# A minibinder against an NTF2-related export protein

Our target is an NTF2-related export protein, or possibly one domain of it, from the fungal family Pyronemataceae. Our starting design is a helical minibinder of 81 residues.

Target sequence: MTTPAKDAKLIKTASDAARRFVESYYPALNDNRSSLDTYYYPDAAITWNGNAILGGGNFATFFATMPTSHYDVQSFDAHPVAVDAMGNCSVMLNVSGSVKYGESKEMRGFGETVILRPEEGNPTKFKISAQGFRLVSG

Starting design: SYAGMSTEELVRLIRELVRIAEEDGDVSVAINIQIQIQKIKKANPDDEEVAKAVEEAVKIIRKVFDEADQNPNSPRARRRR

Every structure and outcome here is computed: a structure prediction model judges each interface, and nothing is measured in an assay.

The binder sits on two of its helices. Helix 2 lays Ile31 and Ile35 on a largely hydrophobic surface that includes target Trp48, Phe62 and Met66, with hydrogen bonds to target Asn49 and Asn51 alongside. Helix 3 crosses target Pro67 and Tyr101, then meets the target loop running from Glu103 to Glu106.

We compare each mutant with the baseline, the best design so far. Substitutions are always in the binder.

## Target Tyr101 and the loop beyond it

We begin with Asp26→Asn + Val27→Ala + Phe65→Met. Asp26 forms a salt bridge with target Arg108, Val27 rests on target Tyr101, and Phe65 lies against target Met66, Pro67 and Tyr101. Predicted binding is sharply reduced, and the model cannot place the binder reliably. Losing a charge, some hydrophobic bulk and an aromatic ring could each matter, and we cannot separate them.

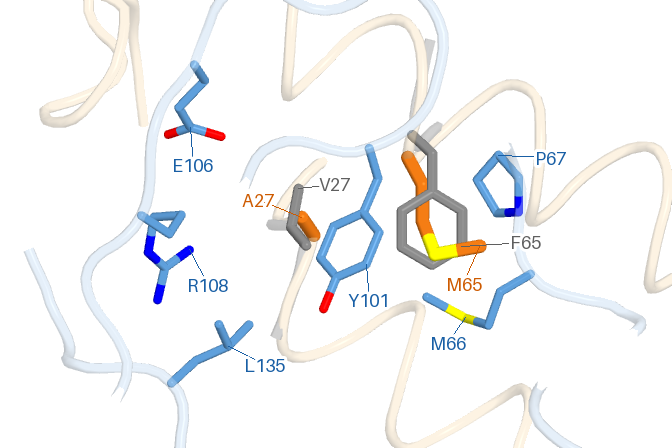
Phe65→Met and Val27→Ala, overlaid on the baseline pose near target Met66, Pro67, Tyr101 and Arg108, with old side chains gray, new ones orange and target residues blue. Here and below, any dashes link polar atoms that lie close in one sampled model; the discussion ignores those that don't recur across predictions.

Next is Asp66→Phe. The aspartate touches target Glu103 and hydrogen-bonds to its backbone, while its own backbone pairs with that of target Ser104. This substitution is predicted to weaken binding greatly, leaving no dependable pose. A bulky ring with no hydrogen-bonding group is probably a poor partner for this polar loop.

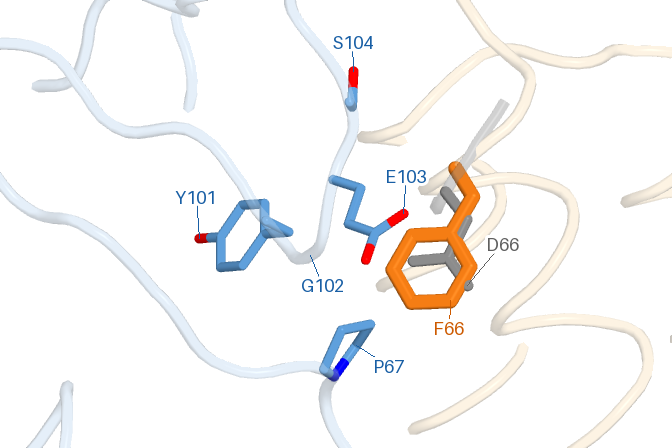
Asp66→Phe beside target Tyr101, Gly102, Glu103 and Ser104.

Asp69→Glu lengthens a side chain by one carbon. Asp69 nestles against target Ser104, Lys105 and Glu106, hydrogen-bonding to Ser104 and to the backbone of Lys105. The mutant is predicted to bind far worse, and its placement is uncertain. Since the charge is the same, reach is the likely issue: the longer side chain may carry its carboxylate past the backbone it should meet.

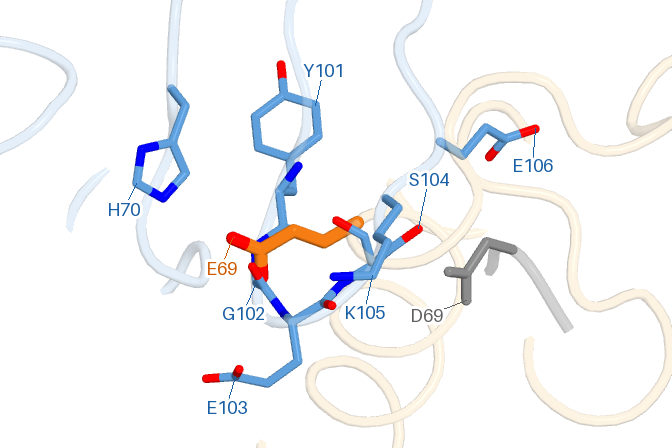
Asp69→Glu, overlaid on the baseline pose beside target Ser104, Lys105 and Glu106.

## Helix 2 and the binder's loops

Now take Ser28→Asp + Gln34→Leu + Arg62→His. Ser28 hydrogen-bonds to target Asn49, and Gln34 touches target Phe62 and hydrogen-bonds to target Thr65. Arg62 bonds to that threonine's backbone and leans on target Pro67. Predicted binding is improved, and all three enter the baseline.

Asp28 keeps the bond to Asn49 and forms a salt bridge with target Arg108, which Asp26 gives up. Leu34 lies against target Thr65 and Met66, His62 preserves the arginine's contacts, and Ile31 shifts from target Tyr101 and Leu135 toward Phe62. A well-placed acid and a more hydrophobic center are plausible contributors, though neither is tested alone.

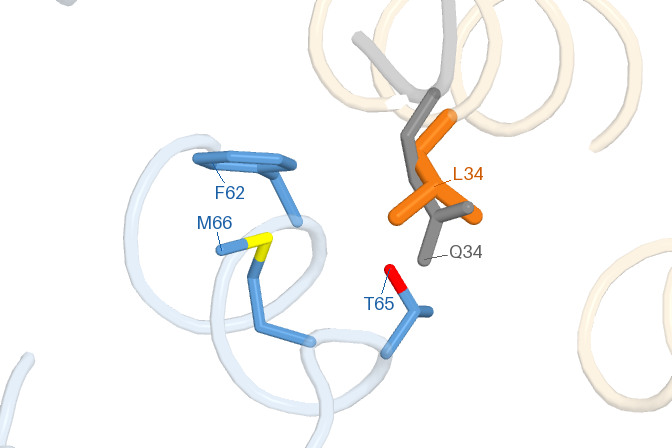
Gln34→Leu with target Phe62, Thr65 and Met66.

Then comes Ile31→Val + Phe65→Val + Ala68→Lys. Ile31 now sits on target Trp48, Phe62 and Met66, Phe65 covers target Met66, Pro67 and Tyr101, and Ala68 only grazes target Ser104 and Glu106. The combination is predicted to be strongly deleterious, with no reliable arrangement of the complex. Shrinking both hydrophobic side chains may leave the center underfilled, although the lysine could also contribute.

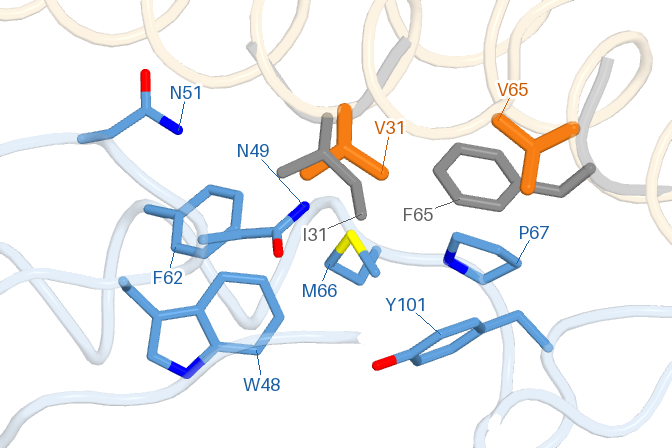
Ile31→Val and Phe65→Val, overlaid on the baseline pose near target Trp48, Phe62, Met66, Pro67 and Tyr101.

Consider Val27→Ile + Asn44→His. In this baseline Val27 just brushes target Arg108 and Leu135, and Asn44 has no lasting target contact. The pair is predicted to strengthen binding, so we carry both forward. Ile27 reaches target Tyr101, His44 stays clear of the target, and binder Arg76 loses a contact with target Glu106. The extra carbon near the tyrosine may help, but we cannot rule out the histidine.

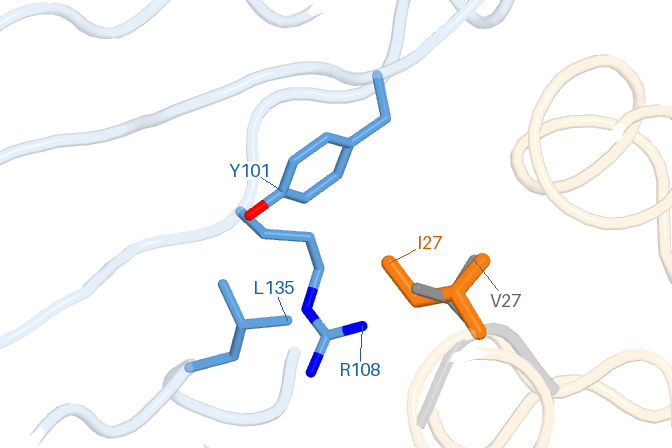
Val27→Ile with target Tyr101, Arg108 and Leu135.

Asp24→Arg + Asp46→Gly + Ser74→Asn alters one position in helix 1 and two in loops, none in steady contact with the target. This mutant is predicted to bind better and becomes the baseline. Arg24 and Gly46 still make no steady contact, Asn74 skims target Glu106, and His62 now touches target Met66. These small shifts hardly explain the gain; the binder's overall charge or conformation may be involved.

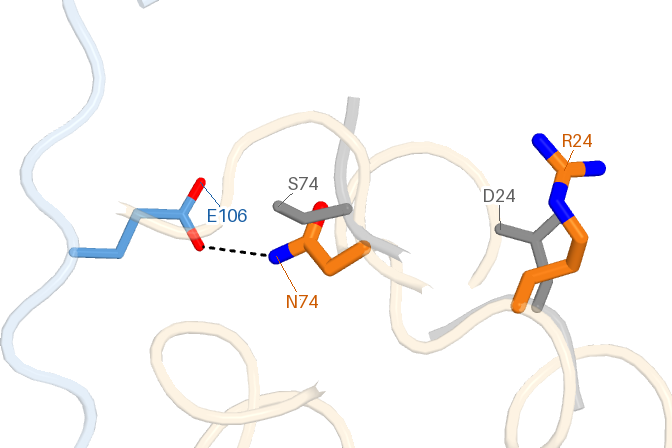
Ser74→Asn and Asp24→Arg, with target Glu106.

## Around target Thr65, Met66 and Pro67

We turn to Phe65→Tyr + Asn74→Ser + Arg76→Leu. Phe65 spans target Met66, Pro67 and Tyr101, Asn74 skims target Glu106, and Arg76 lies against target Arg108 despite their like charges. Predicted binding is greatly reduced.

Of its three partners, position 65 keeps only Pro67. Ser74 is out of contact, Leu76 meets target Glu106, and binder Arg79 forms a salt bridge with that glutamate. Meanwhile Asp69 loses its contact with target Ser104 and its bond to the Lys105 backbone. The added hydroxyl may disturb how helix 3 sits, though the two loop substitutions could share the blame.

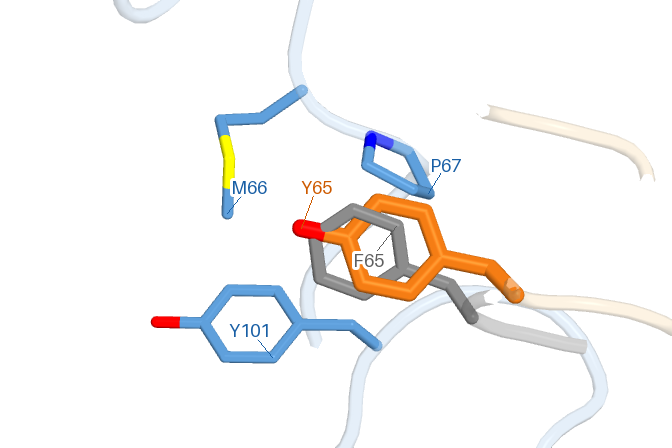
Phe65→Tyr with target Met66, Pro67 and Tyr101.

Phe65→Val + Asn74→Asp + Arg76→Ser starts from the same three residues and the same contacts. It is predicted to weaken binding. Val65 reaches target Pro67 and Tyr101 but not Met66, and neither Asp74 nor Ser76 holds on to the target. Helix 2 rearranges its contacts: Ile31 and Leu34 leave target Phe62, and Ile31 replaces Ile27 on Tyr101. Valine probably covers too little of this patch, but again it is not tested alone.

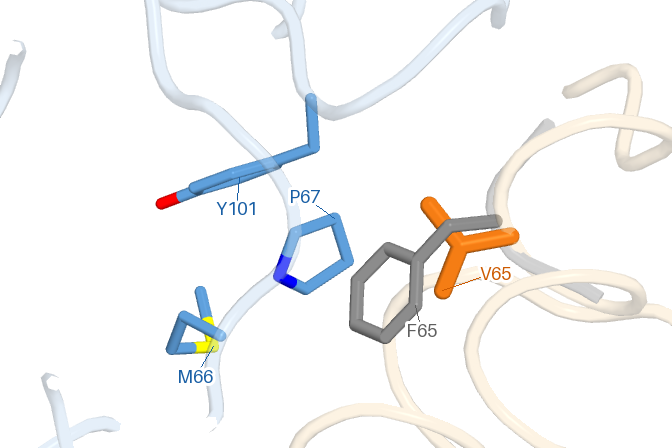
Phe65→Val with target Met66, Pro67 and Tyr101.

Gln38→Met replaces a residue that rests on target Thr65. Predicted binding is essentially unchanged, and we keep glutamine. The methionine lies on target Thr61 and Phe62 instead, apparently trading one contact patch for another of similar worth.

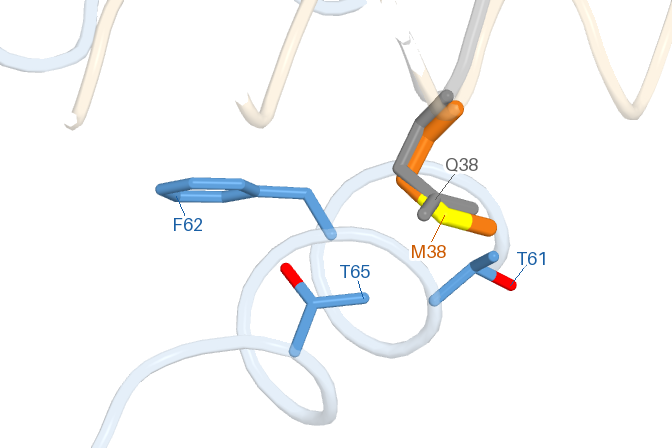
Gln38→Met with target Thr61, Phe62 and Thr65.

Val58→His concerns another neighbor of target Thr65. It is predicted to be about neutral, so valine stays. Histidine still touches the threonine, while Gln38 moves to target Thr61, Leu34 leaves target Phe62, and His62 leaves target Met66. This edge seems able to accommodate a larger, more polar side chain without profiting from it.

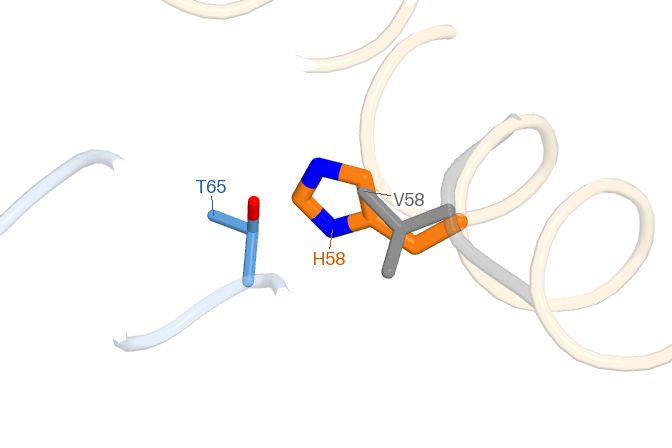
Val58→His with target Thr65.

## Across helices 2 and 3

Val29→Ser changes a helix 2 residue that has no persistent target contact. Predicted binding is improved, and serine joins the baseline. It makes no steady contact either, and Ile31 loses its contact with target Phe62. The interface offers no explanation, so any effect may come through the binder's own structure.

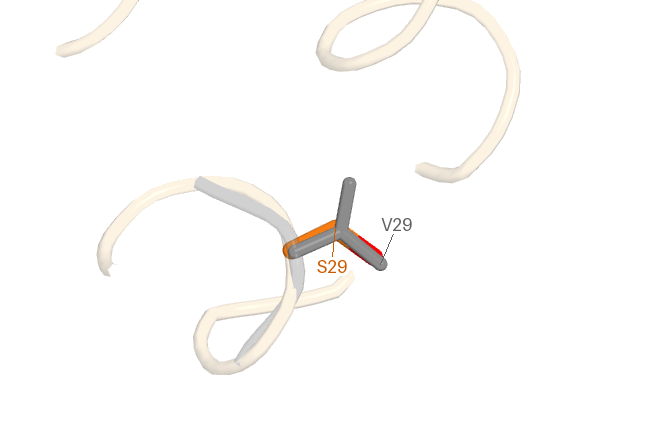
Val29→Ser, with no target residue near enough to be drawn.

Next we have Lys42→Met + Phe65→Tyr. Lys42 hydrogen-bonds to target Asn58, and Phe65 sits on target Met66, Pro67 and Tyr101. The mutant is predicted to bind much worse. Met42 touches Asn58 without the hydrogen bond. This time Tyr65 retains all the phenylalanine's partners, yet Asp69 again loses contact with target Ser104, and Asn74 loses a hydrogen bond to target Glu106. Both tyrosine mutants thus loosen the hold on that loop, which suggests a knock-on effect of the hydroxyl, although losing the lysine may also cost.

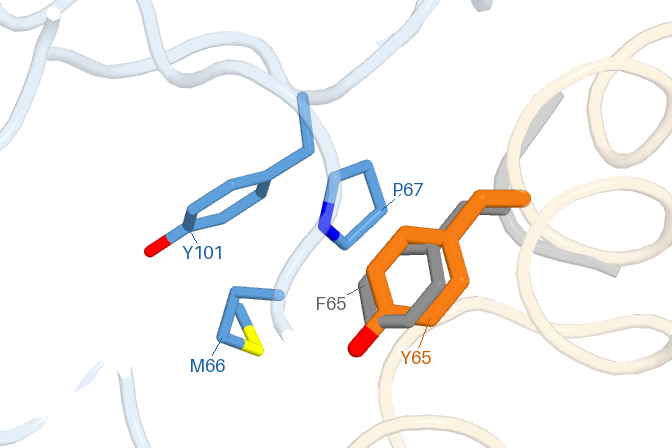
Phe65→Tyr with target Met66, Pro67 and Tyr101.

Ile31→Arg replaces the side chain lying on target Trp48 and Met66. It is predicted to be highly deleterious, and the model finds no convincing pose. A long, charged side chain would be costly to bury on this nonpolar surface, which is the likely reason.

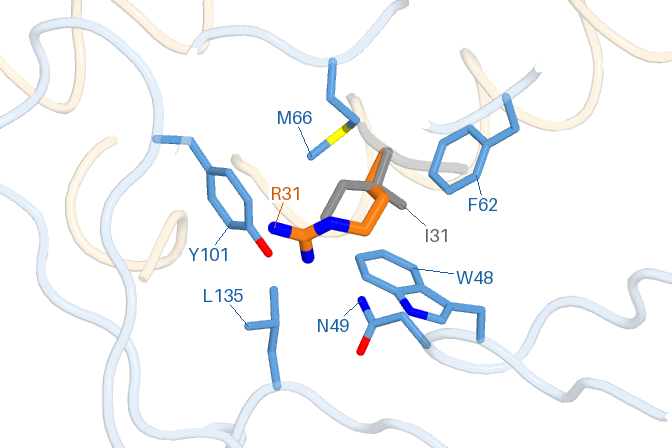
Ile31→Arg, overlaid on the baseline pose near target Trp48, Phe62 and Met66.

Now look at Ile35→Leu + His62→Val + Asp66→Tyr. Ile35 touches target Asn51 and Phe62. His62 bonds to the backbone of target Thr65 and rests on target Met66 and Pro67, while Asp66 bonds to the backbone of target Glu103. Together they are predicted to weaken binding severely.

Leu35 keeps the same partners, but Val62 holds only Pro67, and Tyr66 lies against target Gly102 and Glu103. Both hydrogen bonds to the target backbone are gone, and Leu34 and Gln38 lose contact with Thr65. The result agrees with Asp66→Phe in suggesting that rings suit position 66 poorly, though the other substitutions may add to the loss.

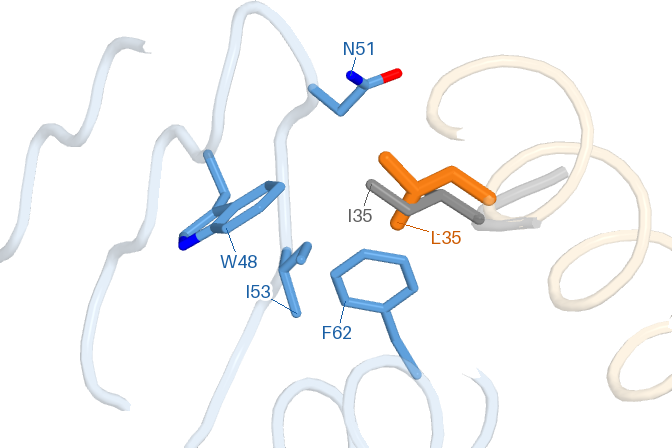
Ile35→Leu with target Trp48, Asn51, Ile53 and Phe62.

In Asp28→Val + Arg80→Gln, the aspartate is the one bonded to target Asn49 and Arg108, while Arg80 only brushes target Lys105. Predicted binding is reduced. Val28 makes only glancing contact with target Asn49, Arg108 and Leu135. Gln80 takes up contact with target Glu106 as Asp69 loses it, and Ile31 regains target Phe62. The missing salt bridge and hydrogen bond are the likeliest cause, though the glutamine is not excluded.

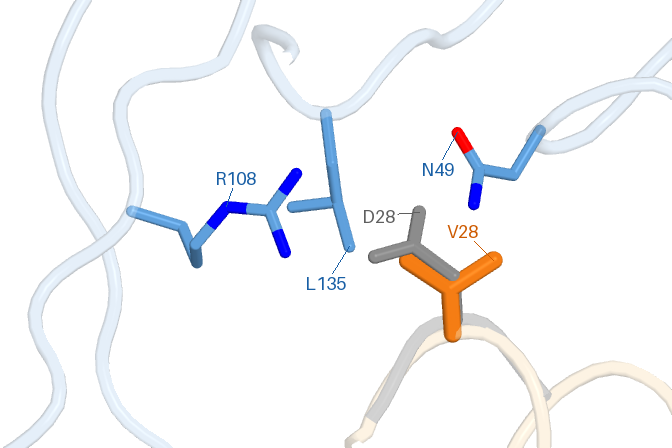
Asp28→Val with target Asn49, Arg108 and Leu135.

## The whole interface

The best design is the baseline reached with Val29→Ser. It carries Asp24→Arg + Val27→Ile + Ser28→Asp + Val29→Ser + Gln34→Leu + Asn44→His + Asp46→Gly + Arg62→His + Ser74→Asn. Its interface is modeled with confidence, and it is predicted to bind far better than the starting design.

Final design: SYAGMSTEELVRLIRELVRIAEERGDIDSAINILIQIQKIKKAHPGDEEVAKAVEEAVKIIHKVFDEADQNPNNPRARRRR

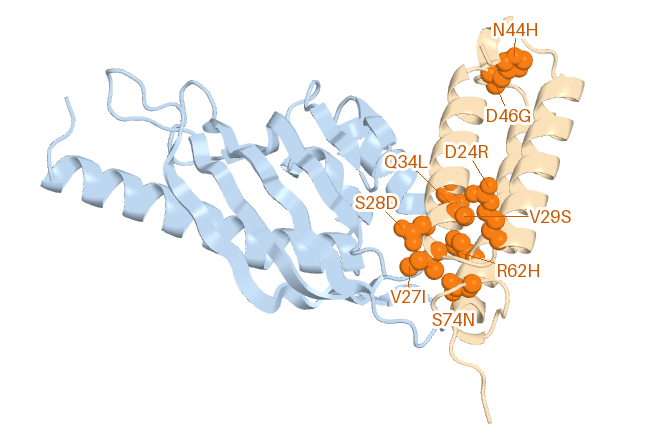
The final complex, with the target pale blue, the binder pale orange and the side chains that differ from the start as orange spheres.

So what does this target want? The predictions favor a hydrophobic center, with binder Ile31, Leu34 and Ile35 covering target Trp48, Phe62 and Met66, and Phe65 spanning target Met66, Pro67 and Tyr101. Every mutant that replaces Phe65 is predicted to bind worse, though each carries other substitutions too.

Around that center, they favor polar side chains of suitable length. Asp28 pairs with target Asn49 and Arg108, His62 bonds to the backbone of target Thr65, and Lys42 bonds to target Asn58. The clearest evidence is for Asp66 and Asp69, short acids that engage the backbone of target Glu103 and Lys105. Positions 38 and 58 appear more forgiving, and positions off the interface, such as 29, can matter for reasons the contacts do not reveal.

The predictions argue against arginine at 31, an aromatic ring at 66 and even one extra carbon on the acid at 69. More tentatively, they advise against shrinking Phe65, adding a hydroxyl to it, or giving up the acid at 28.